Side-chain choices for a nanobody against a Caulifigura coniformis nickel uptake protein

A glutamate on one of the target's strands stands out at this site, offering a charged partner near the leucine, phenylalanine and threonines that line the surface. The target is annotated as the nickel uptake substrate-specific transmembrane region from Caulifigura coniformis, and the sequence may be one domain of it. The binder is a nanobody of 122 residues. Every structure and every effect on binding described here is computed, and none is measured.

Target sequence: MGVNIPMQSAFRTRPGAAATLALAAFMIAGCSSEDPWKKNRPPVYTTTGIVEVDGRPIEGVTVLFQPVDADKGKPGTAVTDRNGAFTAQTFDPGDGLTEGTHRVSLSKTVMLDKQGNEVKEIREPGDAKETHMIAKKFGAFETSGIEVQIKSDGSNELETFKVTGR

Starting nanobody: QVQLVESGGGSVQAGGSLRLSCAASGSTISPYTVGWYRQAPGKQRELVAAINIVGITKYADFVKGRFTISRDNAKNTVYLQMNSLKPEDTAVYYCKALFTGYISGSGYYDYWGQGTQVTVSS

Here is the predicted structure of the unmutated complex.
């Protein structure tokens, strides 16, 4: 239902709330328009882990999971919390990863201003520089050296990813 | 596979505003960094703005604060709000989804939309 079309001019008259009861039948049509990305999802399995950078848990690390068998697996992602912990997702938050071997990459990019302070929003280009907080080799699947196996027989608690900083 | 469809282009007078949408289908957009690129006739395609999976943004120097990229994963859509448009902004605008942890650069599984025309009259 498209809400937020403001500029409907004031109505000269309106029926009471009872005039809206017919909308319930119309809402059934919404169920038949399911989003295409929800069809044919392979199973996913809960997956958790921890990232340490130079021995310290770090918040905001992006963890990417690339299936080795792209025909059967789907790419997954995670972002670490303040304890360096993550729960991976493929389709929905926290749903896990597809079974099989995944290559892993880890990265954390911050934008630093000219004074070295982190900025979250850049008002003008050039006011901040993209800075990599994890050694760049870990940010590519081909160079990270990290793979994980996701099993279909329960939840997967991955061994801690221990990587070096920049 | 992710399919991307841009919309919201059109003609506008200089100083005006447009909001472009990049709607994704086939897969969720949430694990992708999304960039907006533009290509004027006879020129190379150039990055305009990008937003990564955690919402960190980057803008080309020529944007100069006039454009804002945002994402709404629940609607599977990324937006480019373009204000204070100039004739130099006339181009076909494309969105691109890429699977990468960086806000810029190369990615894996690159997907492009077909583009939407933006024309800014002086």
């Amino acid at each position: 239902m498209g809400v937020n079309i403001p500029m409907q001019s004031a109505f000269r008259t309106r029926p009471g709330a009872a005039a809206t009861l017919a909308l319930a039948a119309f809402m059934i049509a919404g169920c038949s328009s399911e989003d295409p990305w929800k069809k044919n999802r392979p199973p996913v399995y809960t997956t958790t882990g921890i990232v340490e950078v130079d021995g310290r848990p770090i918040e905001g690390v992006t963890v990417l999971f690339q299936p080795v068998d792209a025909d059967k697996g789907k790419p997954g992602t995670a972002v670490t919390d303040r304890n360096g912990a993550f729960t991976a997702q493929t389709f929905d938050p926290g749903d896990g990863l597809t079974e099989g071997t995944h290559r892993v990459s880890l990265s954390k990019t911050v934008m630093l201003d000219k004074q070295g302070n982190e900025v979250k929003e850049i008002r003008e280009p050039g006011d901040a520089k993209e800075t990599h907080m994890i050694a760049k080799k870990f940010g590519a699947f081909e160079t990270s050296g990290i793979e994980v196996q996701i099993k279909s027989d329960g939840s997967n608690e991955l061994e801690t990813f221990k990587v070096t900083g920049r | 596979q992710v399919q991307l469809v841009e919309s919201g282009g059109g003609s506008v007078q200089a100083g005006g505003s447009l909001r472009l949408s990049c709607a994704a289908s086939g897969s969720t957009i949430s694990p992708y960094t999304v960039g907006w690129y533009r290509q004027a006739p006879g020129k190379q395609r150039e990055l305009v703005a990008a937003i990564n999976i955690v919402g960190i943004t980057k803008y080309a120097d020529f944007v100069k604060g006039r454009f804002t990229i945002s994402r709404d994963n629940a609607k599977n859509t990324v937006y480019l709000q373009m204000n204070s448009l100039k004739p130099e902004d006339t181009a076909v605008y494309y969105c691109k989804a890429l699977f990468t942890g960086y806000i810029s650069g190369s990615g894996y599984y690159d997907y492009w939309g077909q583009g939407t025309q933006v024309t800014v009259s002086s």

Numbering runs sequentially along each chain. That glutamate, target E130, begins in a salt bridge with binder K58, while the binder's CDR3 loop reaches across to target L64, H132 and F141. The starting design is the first running best.

The first candidate makes two CDR3 swaps, F99→H and G101→S. Binder F99 rests against target L64, P75, T77 and F141, and the backbone of G101 hydrogen-bonds to target S107. Predicted affinity is far lower, and the pair is dropped. No reliable pose emerges. A polar ring may suit the greasy patch poorly, or serine may crowd the loop, but the effects cannot be separated here.

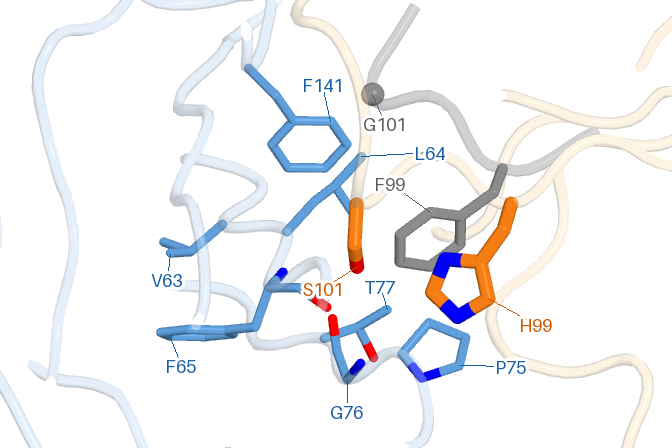
F99→H and G101→S laid onto the earlier pose near target L64, P75, T77 and F141, with old side chains gray, new ones orange and target residues blue. The close-ups each come from a single predicted structure, whose polar contacts are dashed; the text counts only contacts that most of the models share.

Next come S27→T in CDR1 and T100→Y in CDR3, where the old residues only graze target W37 and L64, respectively. The modelled interaction gets much weaker, so neither is kept. The complex is too uncertain to read. Tyrosine is the bigger change and may not fit, though that is a guess.

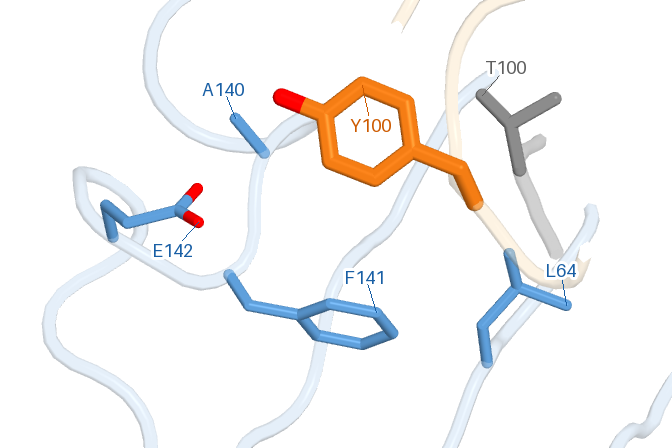
T100→Y beside target L64, A140, F141 and E142.

Another candidate pairs G101→S with S104→R, at binder residues that hydrogen-bond to target S107 and E130, respectively. This is predicted to weaken binding greatly and is set aside, again without a trustworthy pose. Arginine might seem a natural partner for glutamate, but its length or the accompanying loss of glycine could outweigh the attraction.

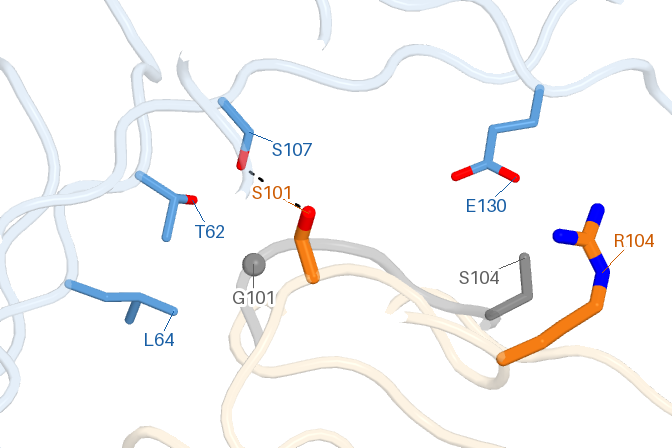
G101→S and S104→R near target T62, L64, S107 and E130.

T28→S removes a methyl group from a CDR1 residue that brushes target W37, T90 and F91. Predicted affinity is higher, and this becomes the running best. The serine only skims target F91, while binder S30 gains a hydrogen bond to target Q89 and binder Y102 loses contact with target G139. A small adjustment of the loop may be responsible, since the serine's own contacts explain little.

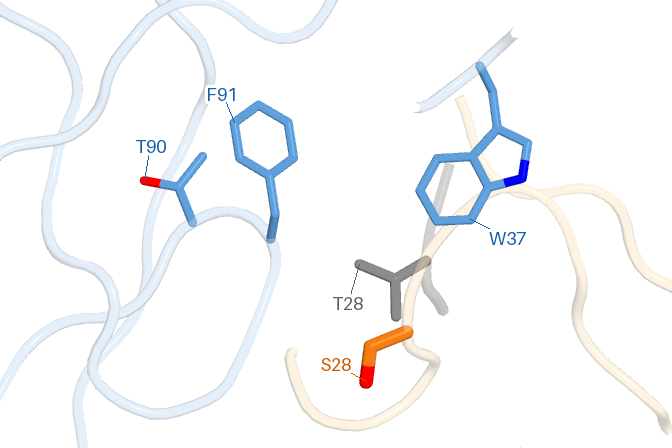
T28→S near target W37, T90 and F91.

I103→L alters a CDR3 residue lying against target T109 and E130. The swap is predicted to strengthen binding and is carried forward. Leucine keeps the same partners, but the pose shifts. Binder Y59 meets target I122, while the S30 hydrogen bond and the contact between binder D61 and target P125 disappear. Moving the branch away from the backbone may let the same hydrophobic bulk settle more comfortably.

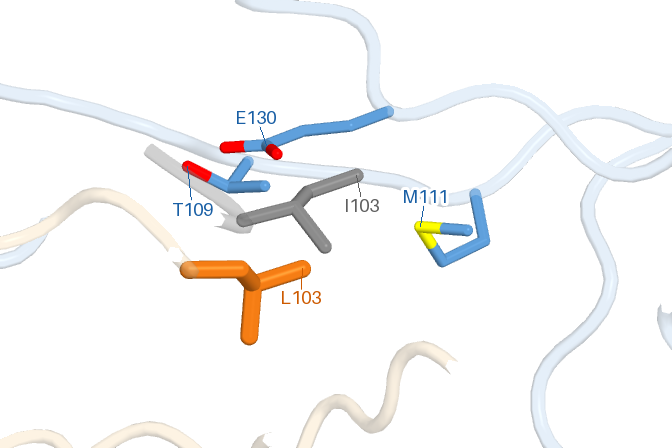
I103→L with target T109, M111 and E130.

The next candidate combines Y102→D and Y108→Q in CDR3. Binder Y102 lies on target S107, H132 and G139, and Y108 contacts target F141 and E142, hydrogen-bonding to the latter. Predicted affinity falls steeply, and the running best stands. In a shifted pose, the aspartate hardly reaches target T109 and H132, and the glutamine hardly reaches E142. Lost ring surface is a likely cause, with the share of each swap unknown.

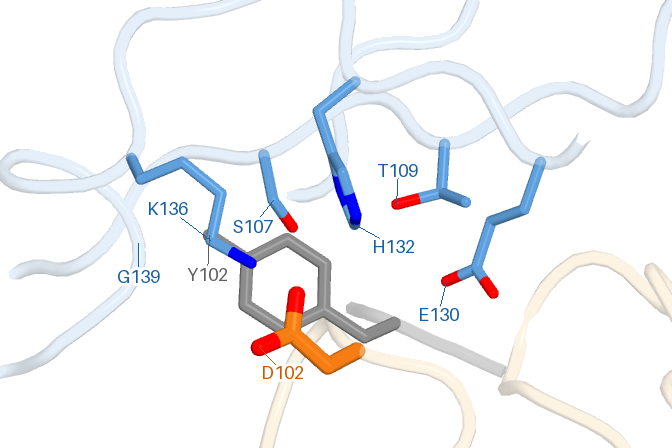
Y102→D among target S107, T109, E130, H132, K136 and G139.

Y102→W puts a larger ring at the position touching target S107, H132 and G139. Predicted binding is essentially unchanged, and tyrosine stays. As the pose shifts, tryptophan holds H132 and G139 and trades S107 for the helix residue K136. The site appears to accept a bigger aromatic without rewarding it.

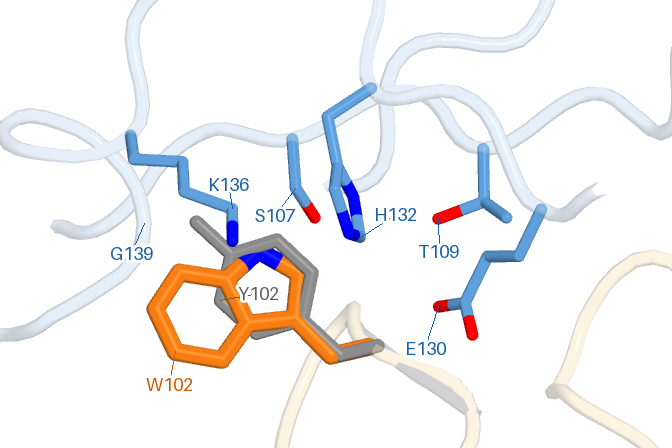
Y102→W beside target S107, H132, K136 and G139.

G101→R and Y102→L are tried together. The binder glycine's backbone now hydrogen-bonds to target T109, and the tyrosine still covers target S107, H132 and G139. The modelled interaction gets far weaker, and both are discarded. With no dependable pose, crowding by arginine and loss of the flat ring are both plausible reasons.

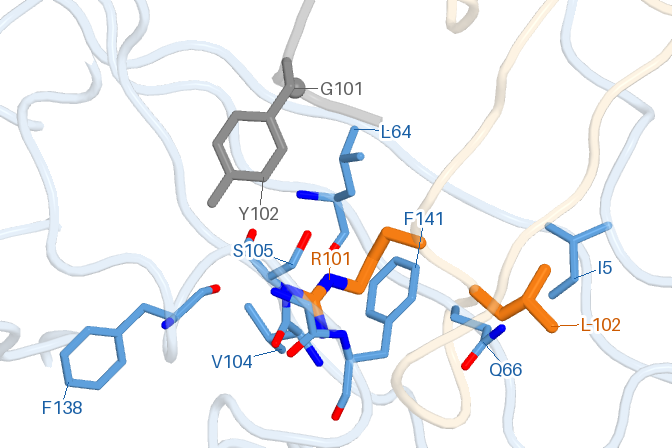
G101→R and Y102→L laid onto the earlier pose near target L64, Q66, F138, A140 and F141.

S28→T restores the original residue where the binder's serine now leans on target W37. Predicted affinity is about the same, so serine remains. Threonine also rests on W37, in a shifted pose. The earlier advantage of serine therefore seems to depend on the rest of the design.

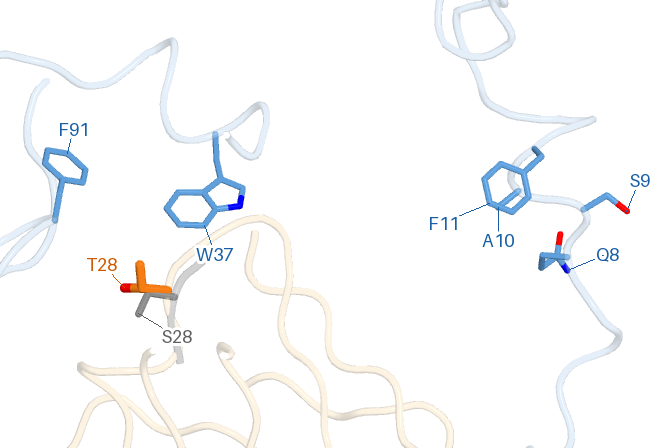
S28→T near target W37 and F91.

G101→D, on its own, replaces the binder glycine bonded to target T109. It is predicted to weaken binding sharply and is not adopted. The aspartate contacts target G139, A140 and F141 and hydrogen-bonds to the F141 backbone. However, the pose moves, and despite other new contacts the binder loses the K58 salt bridge to target E130 and the packing of L103 on target T109. A side chain here probably forces the loop out of place, which fits the other candidates that replace this glycine.

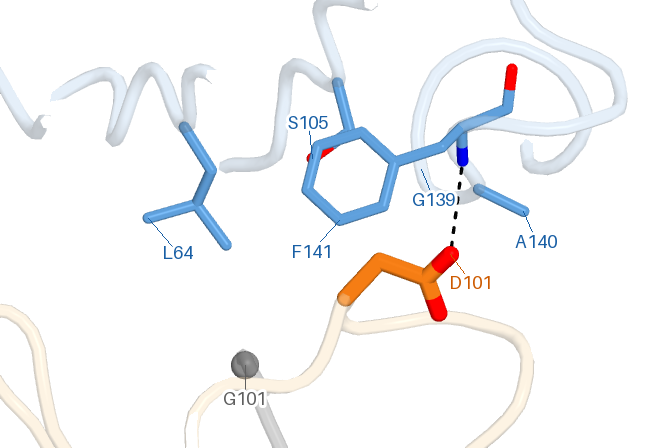
G101→D near target L64, G139, A140 and F141, with the old binder laid onto the new pose.

Y102→F and Y109→W change two CDR3 aromatics. Binder Y102 sits on target S107, H132 and G139, whereas Y109 only grazes target Q66. The modelled interaction gets stronger, and both swaps join the running best. Phenylalanine keeps the old partners and adds target K136, and tryptophan spreads over target P67, A70 and P75. With the pose shifted, binder F99 trades target T77 for F65 and Q66, and binder Y108 lets go of target E142. Prolines make good surfaces for an indole ring, which could explain the gain, but neither swap is tested alone.

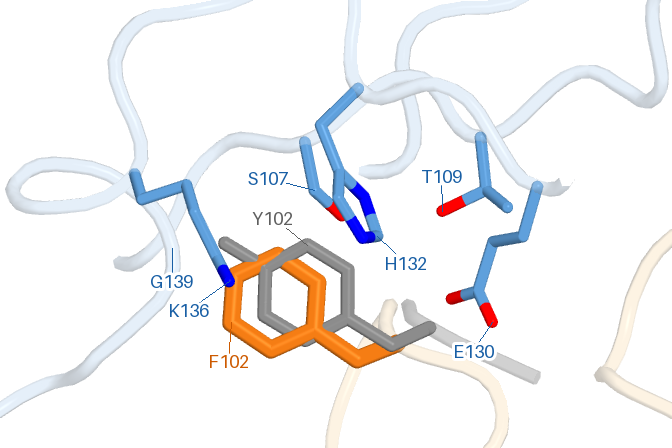
Y102→F with target S107, H132, K136 and G139.

F102→V shrinks the binder residue spanning target S107, H132, K136 and G139. Predicted affinity is much lower, and phenylalanine stays. Valine reaches only H132, and binder L103 slips off target T109, although CDR1 and CDR2 pick up contacts. Hydrophobicity alone seems insufficient without a ring's reach.

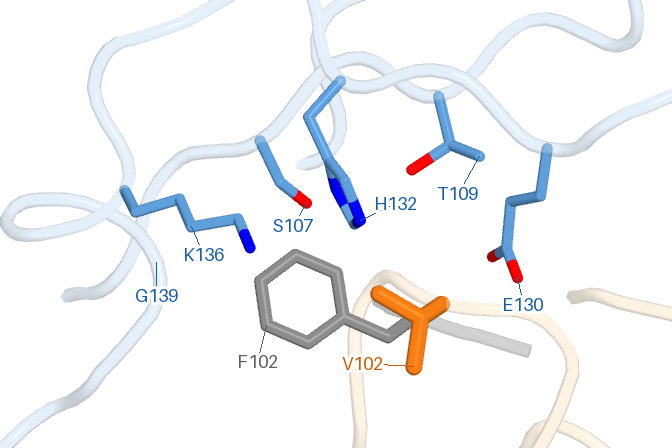
F102→V facing target S107, H132, K136 and G139.

L103→K places a positive charge where the binder's leucine lies on target T109 and E130 and hydrogen-bonds to E130 through its backbone. The modelled interaction weakens greatly, so leucine is retained. No credible pose results. The position probably needs compact nonpolar packing more than a charge to match the glutamate.

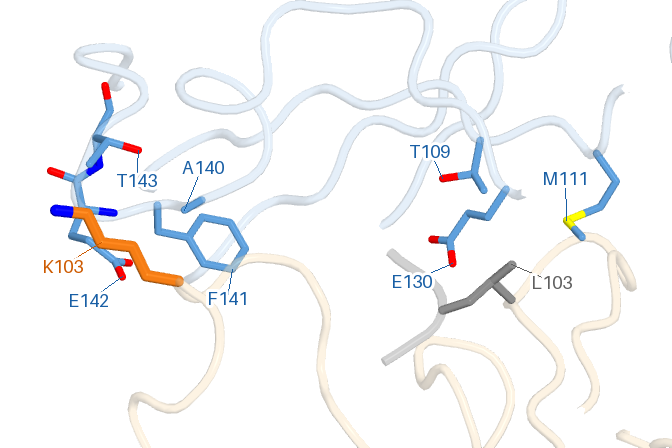
L103→K laid onto the earlier pose, with target T109, M111, E130 and F141.

F102→Q substitutes a flexible amide for the ring on target S107, H132, K136 and G139. The swap is predicted to weaken binding by a wide margin and is left out. Glutamine scarcely meets G139, and the backbone hydrogen bonds from binder G101 to target T109 and from binder L103 to target E130 vanish. The ring may help hold its neighbours in position.

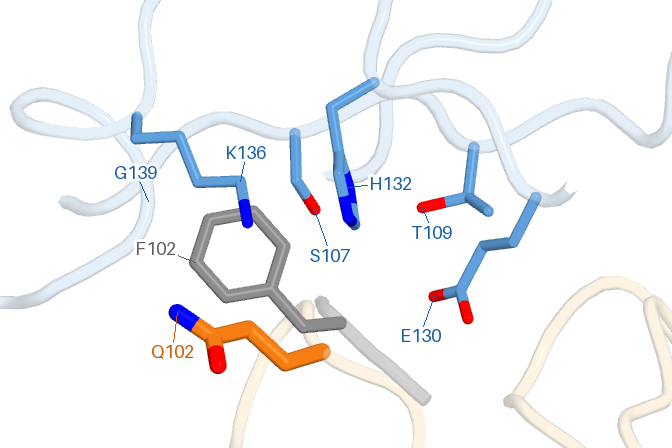
F102→Q near target T109, E130, H132 and G139.

F99→H is now tried alone, at the binder residue nestled among target L64, F65, Q66, P75 and F141. Predicted affinity drops heavily, and the running best is unchanged. The pose is unreliable, but this swap is evidently enough to do the damage, probably because a smaller, polar ring suits this mostly nonpolar patch poorly.

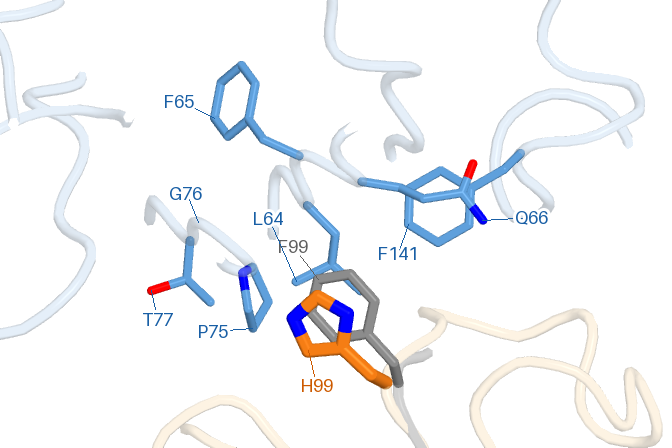
F99→H laid onto the earlier pose among target L64, F65, Q66, P75 and F141.

T100→S trims a binder residue in faint contact with target L64 and G139. Predicted binding holds about level, and threonine is kept. Serine still brushes L64, and binder F102 loses contact with target S107. The methyl group seems to contribute little.

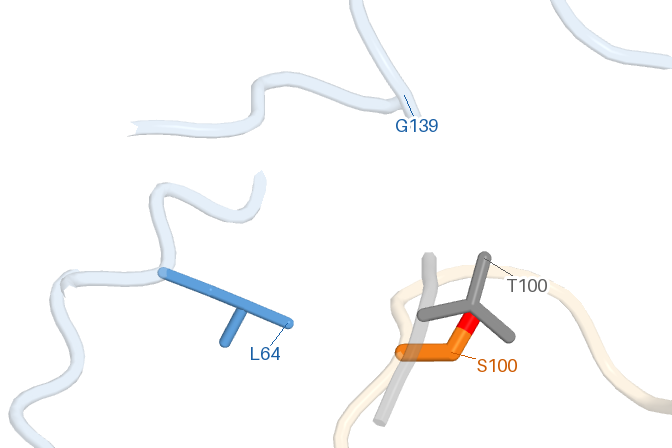
T100→S beside target L64 and G139.

The best design overall carries T28→S, I103→L, Y102→F and Y109→W. Its predicted affinity is far higher than that of the start, and its interface is modelled with confidence.

Final nanobody: QVQLVESGGGSVQAGGSLRLSCAASGSSISPYTVGWYRQAPGKQRELVAAINIVGITKYADFVKGRFTISRDNAKNTVYLQMNSLKPEDTAVYYCKALFTGFLSGSGYWDYWGQGTQVTVSS

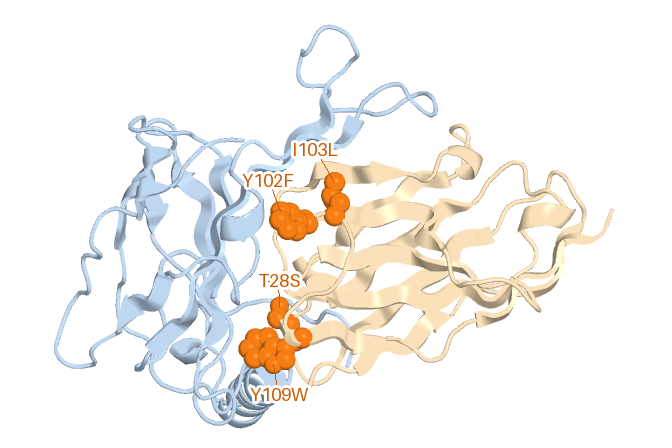
The whole final complex, with the target pale blue, the binder pale orange and the side chains that differ from the start as orange spheres.

Against this target, the predictions favor an interface carried by CDR3. They favor phenylalanine at binder position 99 on the patch around target L64, P75 and F141, glycine at 101, an aromatic ring at 102 against target H132 and G139, and leucine at 103 on target T109 and E130. Tryptophan at binder 109, over the target's prolines, is worth keeping together with F102. In CDR2, binder I53, V54 and I56 add nonpolar packing and K58 pairs with target E130, though none is varied here. Binder positions 28 and 100 accept serine or threonine. The predictions argue against histidine at 99, a side chain at 101, small or polar nonaromatic residues at 102, and lysine at 103, however inviting the nearby glutamate looks.